# Mutants of a minibinder against a DUF1272 domain-containing protein

Target, a DUF1272 domain-containing protein: MALTMRDRCERCETAVLPPDASARICSYECTFCPACSDAMRHVCPNCGGELLPRPRRARADGGS

Starting binder: SNFPSENMTIEEFREFVKKHPAFILMVADEVLSAGDAEELERYFERKAERAGGGMARMYRIFAAVLKKNPEALEIMKEVAEEILNS

The two are predicted to dock like this:
Amino acid sequence: MALTMRDRCERCETAVLPPDASARICSYECTFCPACSDAMRHVCPNCGGELLPRPRRARADGGS
Amino acid sequence: SNFPSENMTIEEFREFVKKHPAFILMVADEVLSAGDAEELERYFERKAERAGGGMARMYRIFAAVLKKNPEALEIMKEVAEEILNS
């Protein structure tokens, strides 16, 4: 089961977060842009857990 | 209670938001600028329509509490001010 890569910040709703963008997520995969995560002091407003950097995907298949 | 619900009493709501202020921090600007509980309730209902799963649930819970307990707005403003002034 792969990580859900939400493409839009759930707080501001304007930041576009493609799979290679910097984003922060909680363990339930609520997803926020870095600025909104900073404003929320890196605490998920839904679960109360930490918001950590989402692993970035490479844009081209090739991994490493 | 450990779980928020649409049927929280106003005292349970106060305890919840004080213990778990992250939702209020997320929406602090909107809380502080709201003119009344109905305005904020409608804002949360609109956000719930666009939000994903768990976030939509939280918006709906807060909207429901505001609908049943307009004084919840004052509680939310108090918490928002505490967070922003800390």
């Amino acid at each position: 089961m792969a990580l859900t890569m939400r493409d839009r910040c759930e707080r501001c709703e304007t930041a576009v977060l493609p799979p290679d963008a910097s984003a922060r997520i909680c363990s339930y995969e609520c997803t926020f842009c870095p600025a909104c995560s900073d404003a929320m002091r890196h605490v998920c407003p839904n679960c109360g857990g930490e918001l950590l950097p989402r692993p970035r995907r490479a844009r081209a298949d090739g991994g490493s | 209670s450990n779980f928020p619900s649409e049927n929280m009493t106003i005292e349970e709501f106060r305890e919840f938001v004080k213990k778990h202020p992250a939702f209020i921090l997320m929406v602090a600007d909107e809380v502080l600028s709201a003119g009344d509980a109905e305005e904020l309730e409608r804002y949360f209902e609109r956000k719930a329509e666009r939000a994903g799963g768990g976030m939509a649930r939280m918006y709906r819970i807060f909207a429901a509490v505001l609908k049943k307990n307009p004084e919840a707005l004052e509680i939310m403003k108090e918490v928002a001010e505490e967070i922003l002034n800390s």

All structures and binding outcomes here were predicted by computer, and none was measured.

## Binder helices 2 and 3 and the start of helix 4

Following the mutations alanine 22 to glutamate and arginine 50 to lysine, the binder was predicted to bind more weakly than the starting design. Its Ala22 had rested against target Val43, and its Arg50 had formed a salt bridge with target Glu13 and a backbone hydrogen bond with target Arg8. The mutant could not be placed reliably. A charge beside the nonpolar valine may have been costly, as may losing the arginine.

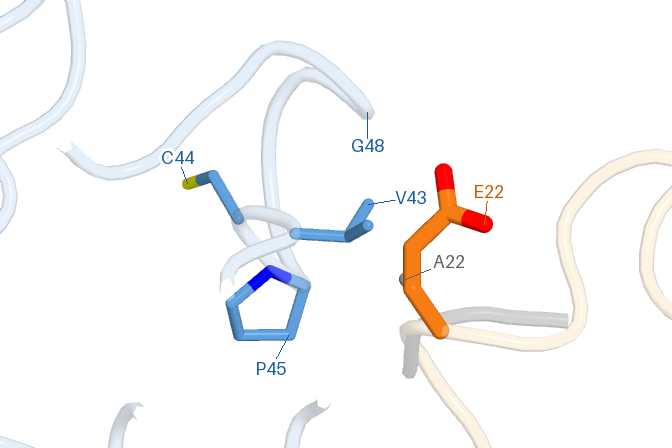
Alanine 22 to glutamate, overlaid on the earlier pose, with the old side chain gray, the new one orange, and target Val43, Cys44, Pro45 and Gly48 blue. Each close-up shows one of several predicted models, with close polar atoms joined by dashes; the text goes by what most predictions agree on, which may be fewer bonds.

The mutant combining alanine 22 to leucine, lysine 47 to phenylalanine and glycine 52 to leucine was dropped for worse predicted binding. Binder Lys47 had paired with target Glu13 and hydrogen-bonded to the backbone of target Arg11, while the binder's loop residue Gly52 had grazed target Arg6 and Glu10. Three bulky nonpolar groups may have fitted poorly, but no dependable pose emerged to show which mattered.

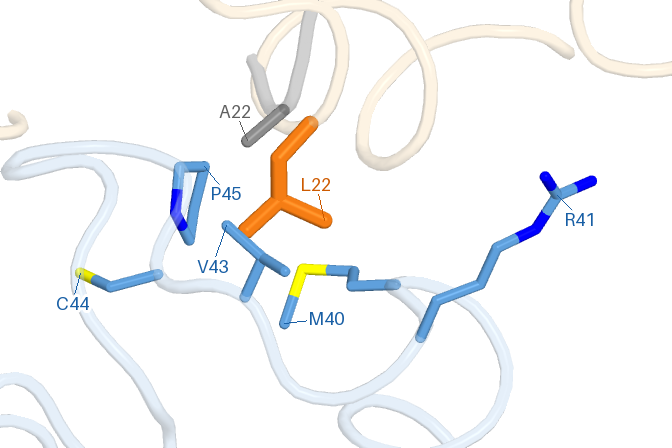
Alanine 22 to leucine, overlaid on the earlier pose, with target Met40, Arg41, Val43, Cys44 and Pro45.

For leucine 25 to aspartate with glycine 54 to valine, the computed verdict was destabilizing for binding. Binder Leu25 had lain against target Met40 and Arg41, and binder Gly54 had just reached target Asn46. The mutant's position was uncertain. Aspartate could in principle pair with arginine, but it lacks leucine's nonpolar surface, which may explain the loss; the valine was not tested alone.

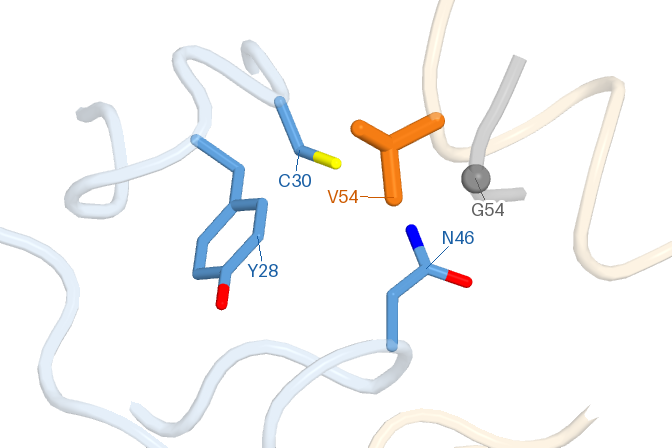
Glycine 54 to valine, with target Tyr28, Cys30 and Asn46.

The lysine 47 to glutamate mutant was compared with the best design so far, still the starting one, and its predicted binding was judged worse. The mutation reversed the charge of a helix 3 side chain that had formed a salt bridge with target Glu13. Repulsion between the glutamates is a plausible cause, although the modelled complex was too uncertain to confirm it.

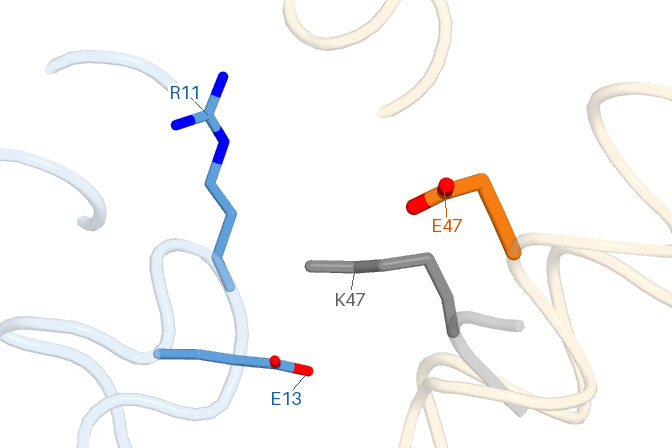
Lysine 47 to glutamate, with target Arg11 and Glu13.

After lysine 47 to proline, the binder was expected to bind about as strongly as before. Pro47 made no lasting contact, giving up the lysine's links to target Arg11 and Glu13. Those links therefore seemed dispensable, which suggests that glutamate had done harm through its own charge more than through the missing salt bridge. Lys47 was retained.

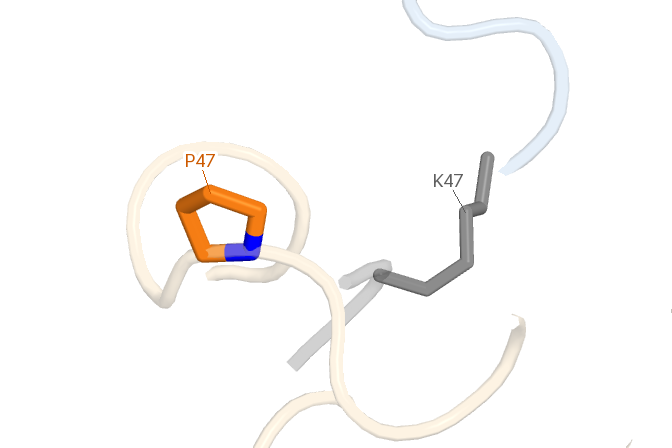
Lysine 47 to proline, with the old binder overlaid on the new pose and no target residue near enough to draw.

## Binder helices 5 and 1

The isoleucine 83 to valine mutant was kept, with far better predicted binding, and became the best design so far. This helix 5 residue made a backbone hydrogen bond with target Arg41 both before and after. Valine is branched like isoleucine but one carbon smaller; the unchanged contact did not explain so large a gain.

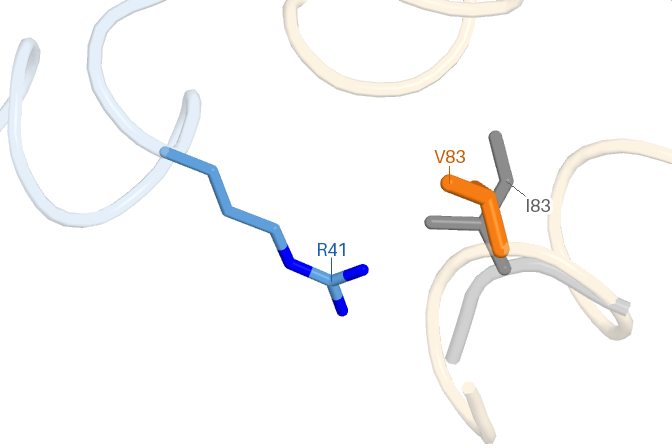
Isoleucine 83 to valine, with target Arg41.

Phenylalanine 16 to histidine, added to the Val83 design, was computed to stabilize binding and was carried forward. Neither residue at this helix 1 position touched the target steadily, but binder Phe3 now settled against target Asn46. The smaller, more polar ring may have acted indirectly, by changing how the binder's N-terminal loop lay.

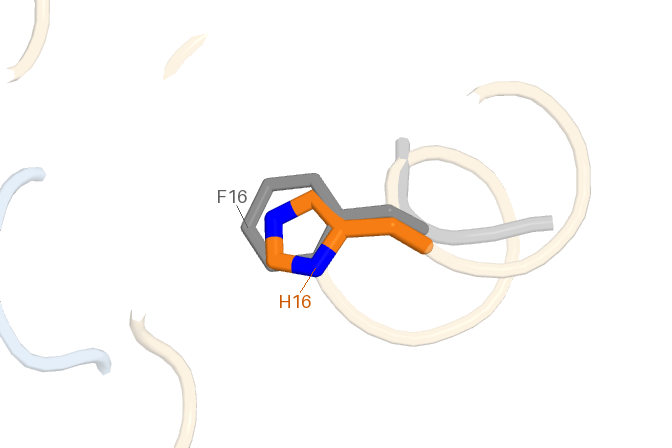
Phenylalanine 16 to histidine, with no target residue near enough to draw.

## Around target Glu10, Pro45 and Asn46

A mutant carrying methionine 26 to isoleucine, glycine 54 to leucine and methionine 55 to tyrosine was set against the best design so far, and its predicted binding was far worse. Binder Met26 had nestled among target Arg11, Met40 and Pro45, with a backbone hydrogen bond to Arg11, and binder Met55 had leaned on target Glu10 and Pro45. No trustworthy pose was found. Flexible methionines may fit this surface better than branched or aromatic replacements, though the new leucine near target Asn46 could also have contributed.

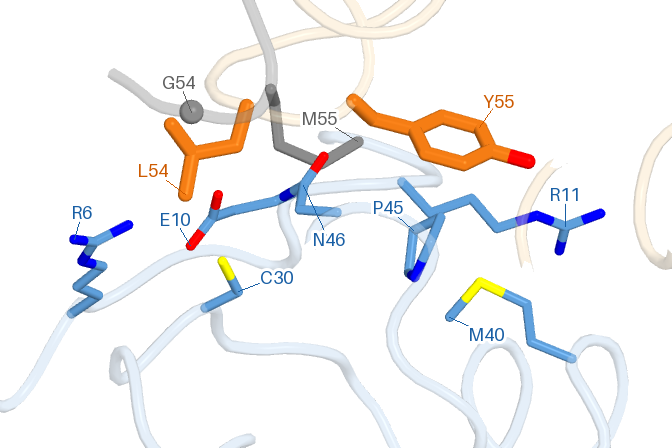
Methionine 55 to tyrosine and glycine 54 to leucine, with target Arg6, Glu10, Arg11, Cys30, Met40, Pro45 and Asn46.

Following lysine 47 to tyrosine and methionine 55 to threonine, the binder was predicted to bind far more weakly. The mutations removed the charge that paired with target Glu13 and shortened the side chain lying on target Glu10 and Pro45, and the complex could not be modelled with confidence. Since binder position 47 had tolerated proline, losing Met55 is the likelier cause, but a poorly fitting tyrosine cannot be excluded.

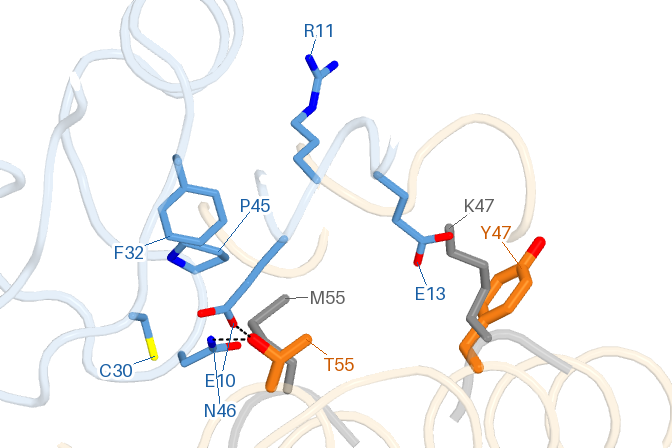
Methionine 55 to threonine and lysine 47 to tyrosine, with target Glu10, Arg11, Glu13, Cys30, Phe32, Pro45 and Asn46.

The mutant with glycine 52 to serine, glycine 54 to proline and methionine 58 to asparagine was kept for its better predicted binding. Binder Ser52 brushed target Arg6 and Glu10, and Pro54 sat against target Cys30 and Asn46, where glycine had hardly made contact. Binder Asn58 replaced the methionine's packing against target Asn46 with hydrogen bonds to that residue and the backbone of target Pro45. Binder Met55 also traded target Pro45 for Phe32 and Asn46. Proline often suits the start of a helix, and asparagine amides pair well with each other, but the gain belonged to the set.

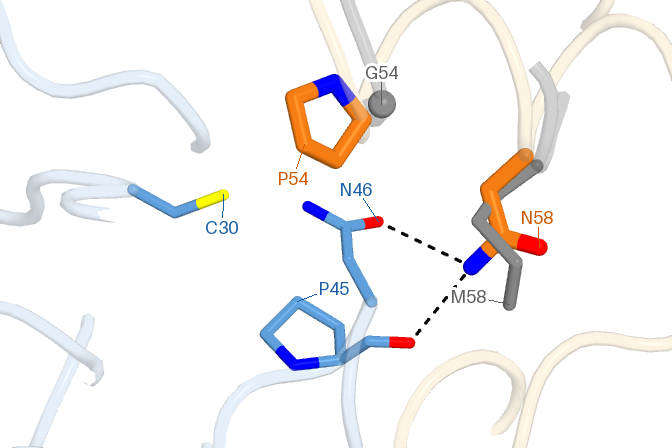
Methionine 58 to asparagine and glycine 54 to proline, with target Cys30, Pro45 and Asn46.

For phenylalanine 3 to methionine with valine 65 to isoleucine, the computed verdict was stabilizing for binding, and both were carried forward. Binder Met3 only skimmed target Pro45 and Asn46, but its neighbor Asn2 now lay against Asn46 and hydrogen-bonded to its backbone. Binder position 65, in helix 4, still had no steady contact, and binder Phe23 and Asn58 lost their links to target Pro45. Removing the ring may have let Asn2 approach, although neither mutation was tried alone.

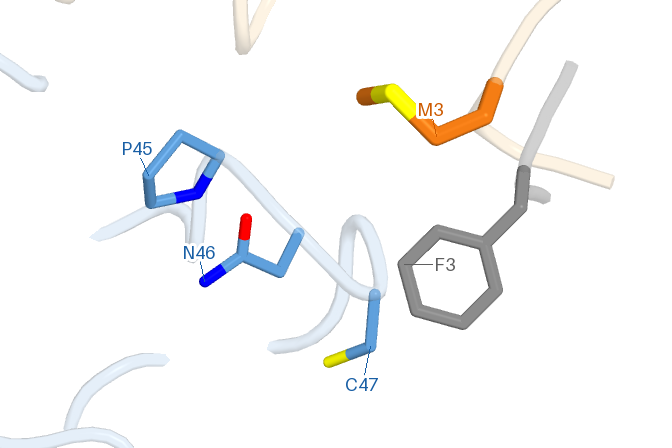
Phenylalanine 3 to methionine, with target Pro45, Asn46 and Cys47.

## Binder helix 2 and the C-terminus

The alanine 28 to aspartate mutant was compared with the best design so far, and its predicted binding was judged far worse. Ala28, in helix 2, had made no persistent contact, whereas Asp28 formed a salt bridge with target Arg11. Binder Ala22 also gained contact with target Val43 and Pro45. However, binder Asn2 and Pro54 lost their packing against target Asn46, as did binder Leu25 against target Arg41. The new charge pair may have drawn the binder out of a better fit.

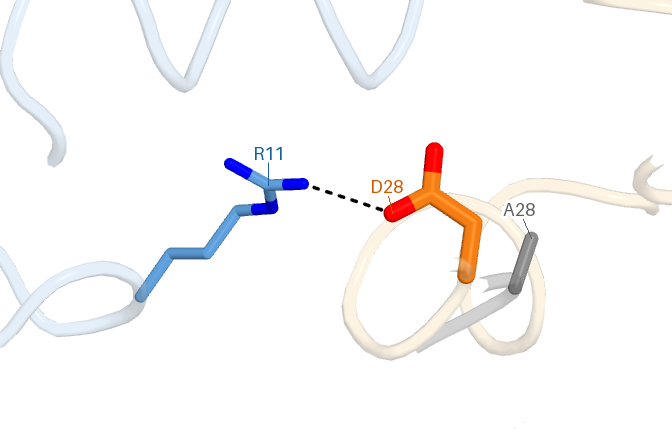
Alanine 28 to aspartate, with target Arg11.

After serine 33 to glycine, the binder was expected to bind about as strongly as before, and the serine stayed. Neither residue at this helix 2 position engaged the target consistently. Glycine tends to loosen helices, but no such cost was evident here.

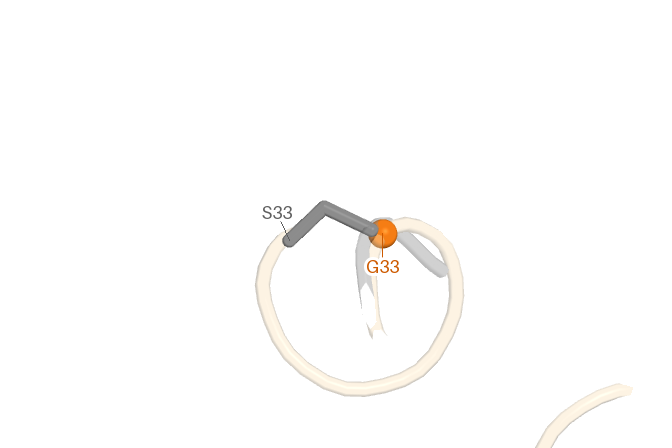
Serine 33 to glycine, with no target residue near enough to draw.

The serine 86 to tyrosine mutant was dropped, its predicted binding being worse. Ser86, the binder's last residue, had hydrogen-bonded to target Arg41, while Tyr86 found no steady partner. Tyrosine also has a hydroxyl, but probably held it too far out to make the same bond. Binder Arg50 also came close to the like charge of target Arg8.

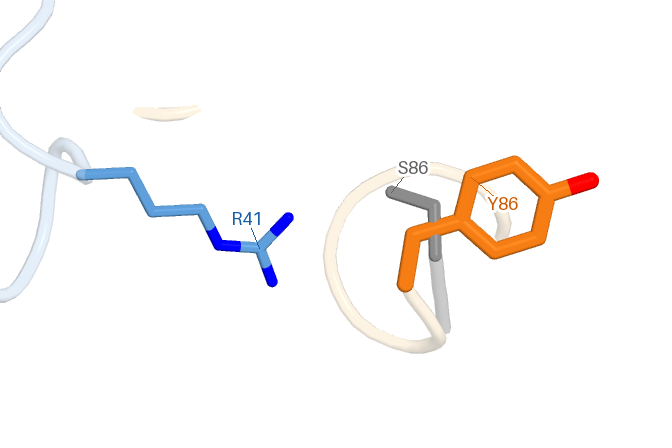
Serine 86 to tyrosine, with target Arg41.

## Binder helices 4, 5 and 2

Methionine 55 to threonine with asparagine 58 to valine was computed to be strongly destabilizing for binding. Binder Thr55 hydrogen-bonded to target Glu10 and Asn46, but gave up the methionine's packing against them and target Phe32. Binder Val58 lost the hydrogen bond to Asn46 and scarcely reached it. Binder Asn2 also lost some of its hold on target Pro45 and Asn46, while binder Ala22 and Phe23 gained packing nearby. The site seemed to prefer a long nonpolar residue at 55 and a polar one at 58, though their effects were not separated.

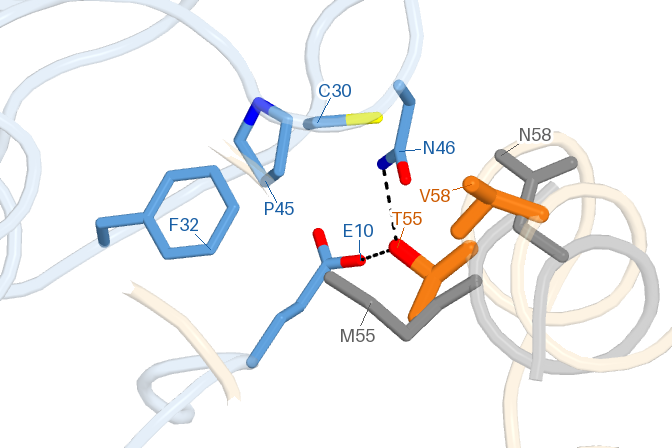
Methionine 55 to threonine and asparagine 58 to valine, with target Glu10, Cys30, Phe32, Pro45 and Asn46.

The valine 79 to isoleucine mutant was weighed against the best design so far, and its predicted binding was roughly equivalent. This helix 5 position had no stable target contact in either form, so the extra carbon presumably added nothing to the interface. Val79 was retained.

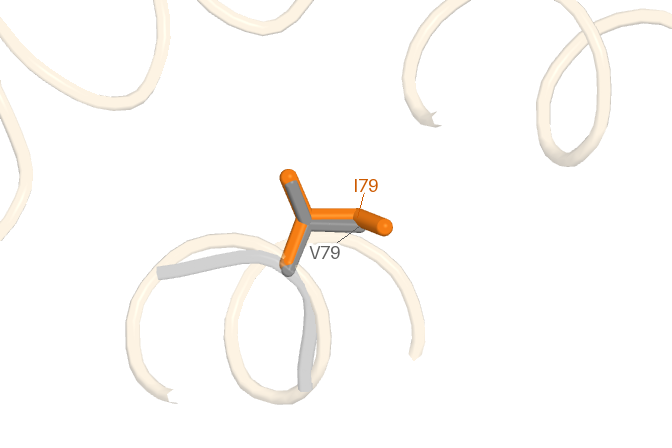
Valine 79 to isoleucine, with no target residue near enough to draw.

Following aspartate 29 to serine and leucine 73 to phenylalanine, predicted binding stayed about as strong as before, and neither was adopted. These binder positions, in helices 2 and 5 respectively, lacked steady target contacts before and after, which may be why removing a charge and adding a ring mattered little.

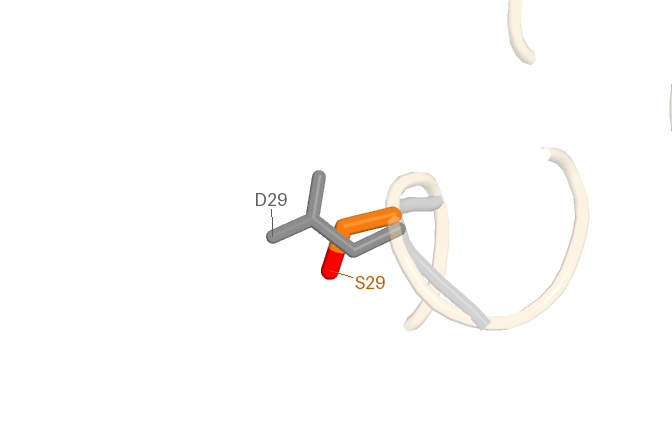
Aspartate 29 to serine, with no target residue near enough to draw.

## The whole interface

The best design overall carried Met3, His16, Ser52, Pro54, Asn58, Ile65 and Val83. It was predicted to bind far better than the starting design, and its interface was modelled with confidence.

Final binder: SNMPSENMTIEEFREHVKKHPAFILMVADEVLSAGDAEELERYFERKAERASGPMARNYRIFAAILKKNPEALEIMKEVAEEVLNS

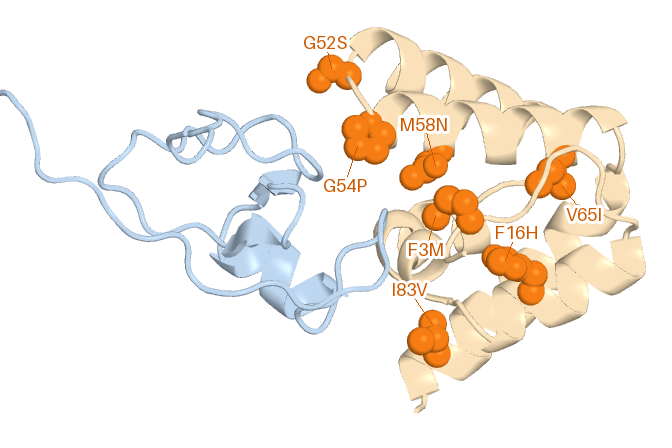
The whole final complex, with the target pale blue, the binder pale orange and the side chains that differ from the start as orange spheres.

The predictions favored a binder that surrounded target Asn46, with hydrogen-bonding amides at binder positions 2 and 58, a compact proline at 54, and a flexible methionine at 55 that also reached target Glu10 and Phe32. Nonpolar binder Leu25 and Met26 together covered target Arg11, Met40, Arg41 and Pro45. Small serines at binder positions 52 and 86 hydrogen-bonded to target Arg6 and Arg41, respectively. Binder Lys47 and Arg50 offered positive charge to target Glu13, although the lysine appeared dispensable. Binder Val83, with its backbone bond to Arg41, and His16 each improved predicted binding for reasons their own contacts did not reveal.

The predictions disfavored acidic residues at binder positions 28 and 47 and tyrosine at 86. Replacing binder Ala22, Leu25, Met26 or Met55 also fared poorly, though always alongside other mutations. New salt bridges or hydrogen bonds were not favored when the packing of the binder's Asn2 and other residues around target Asn46 was lost with them.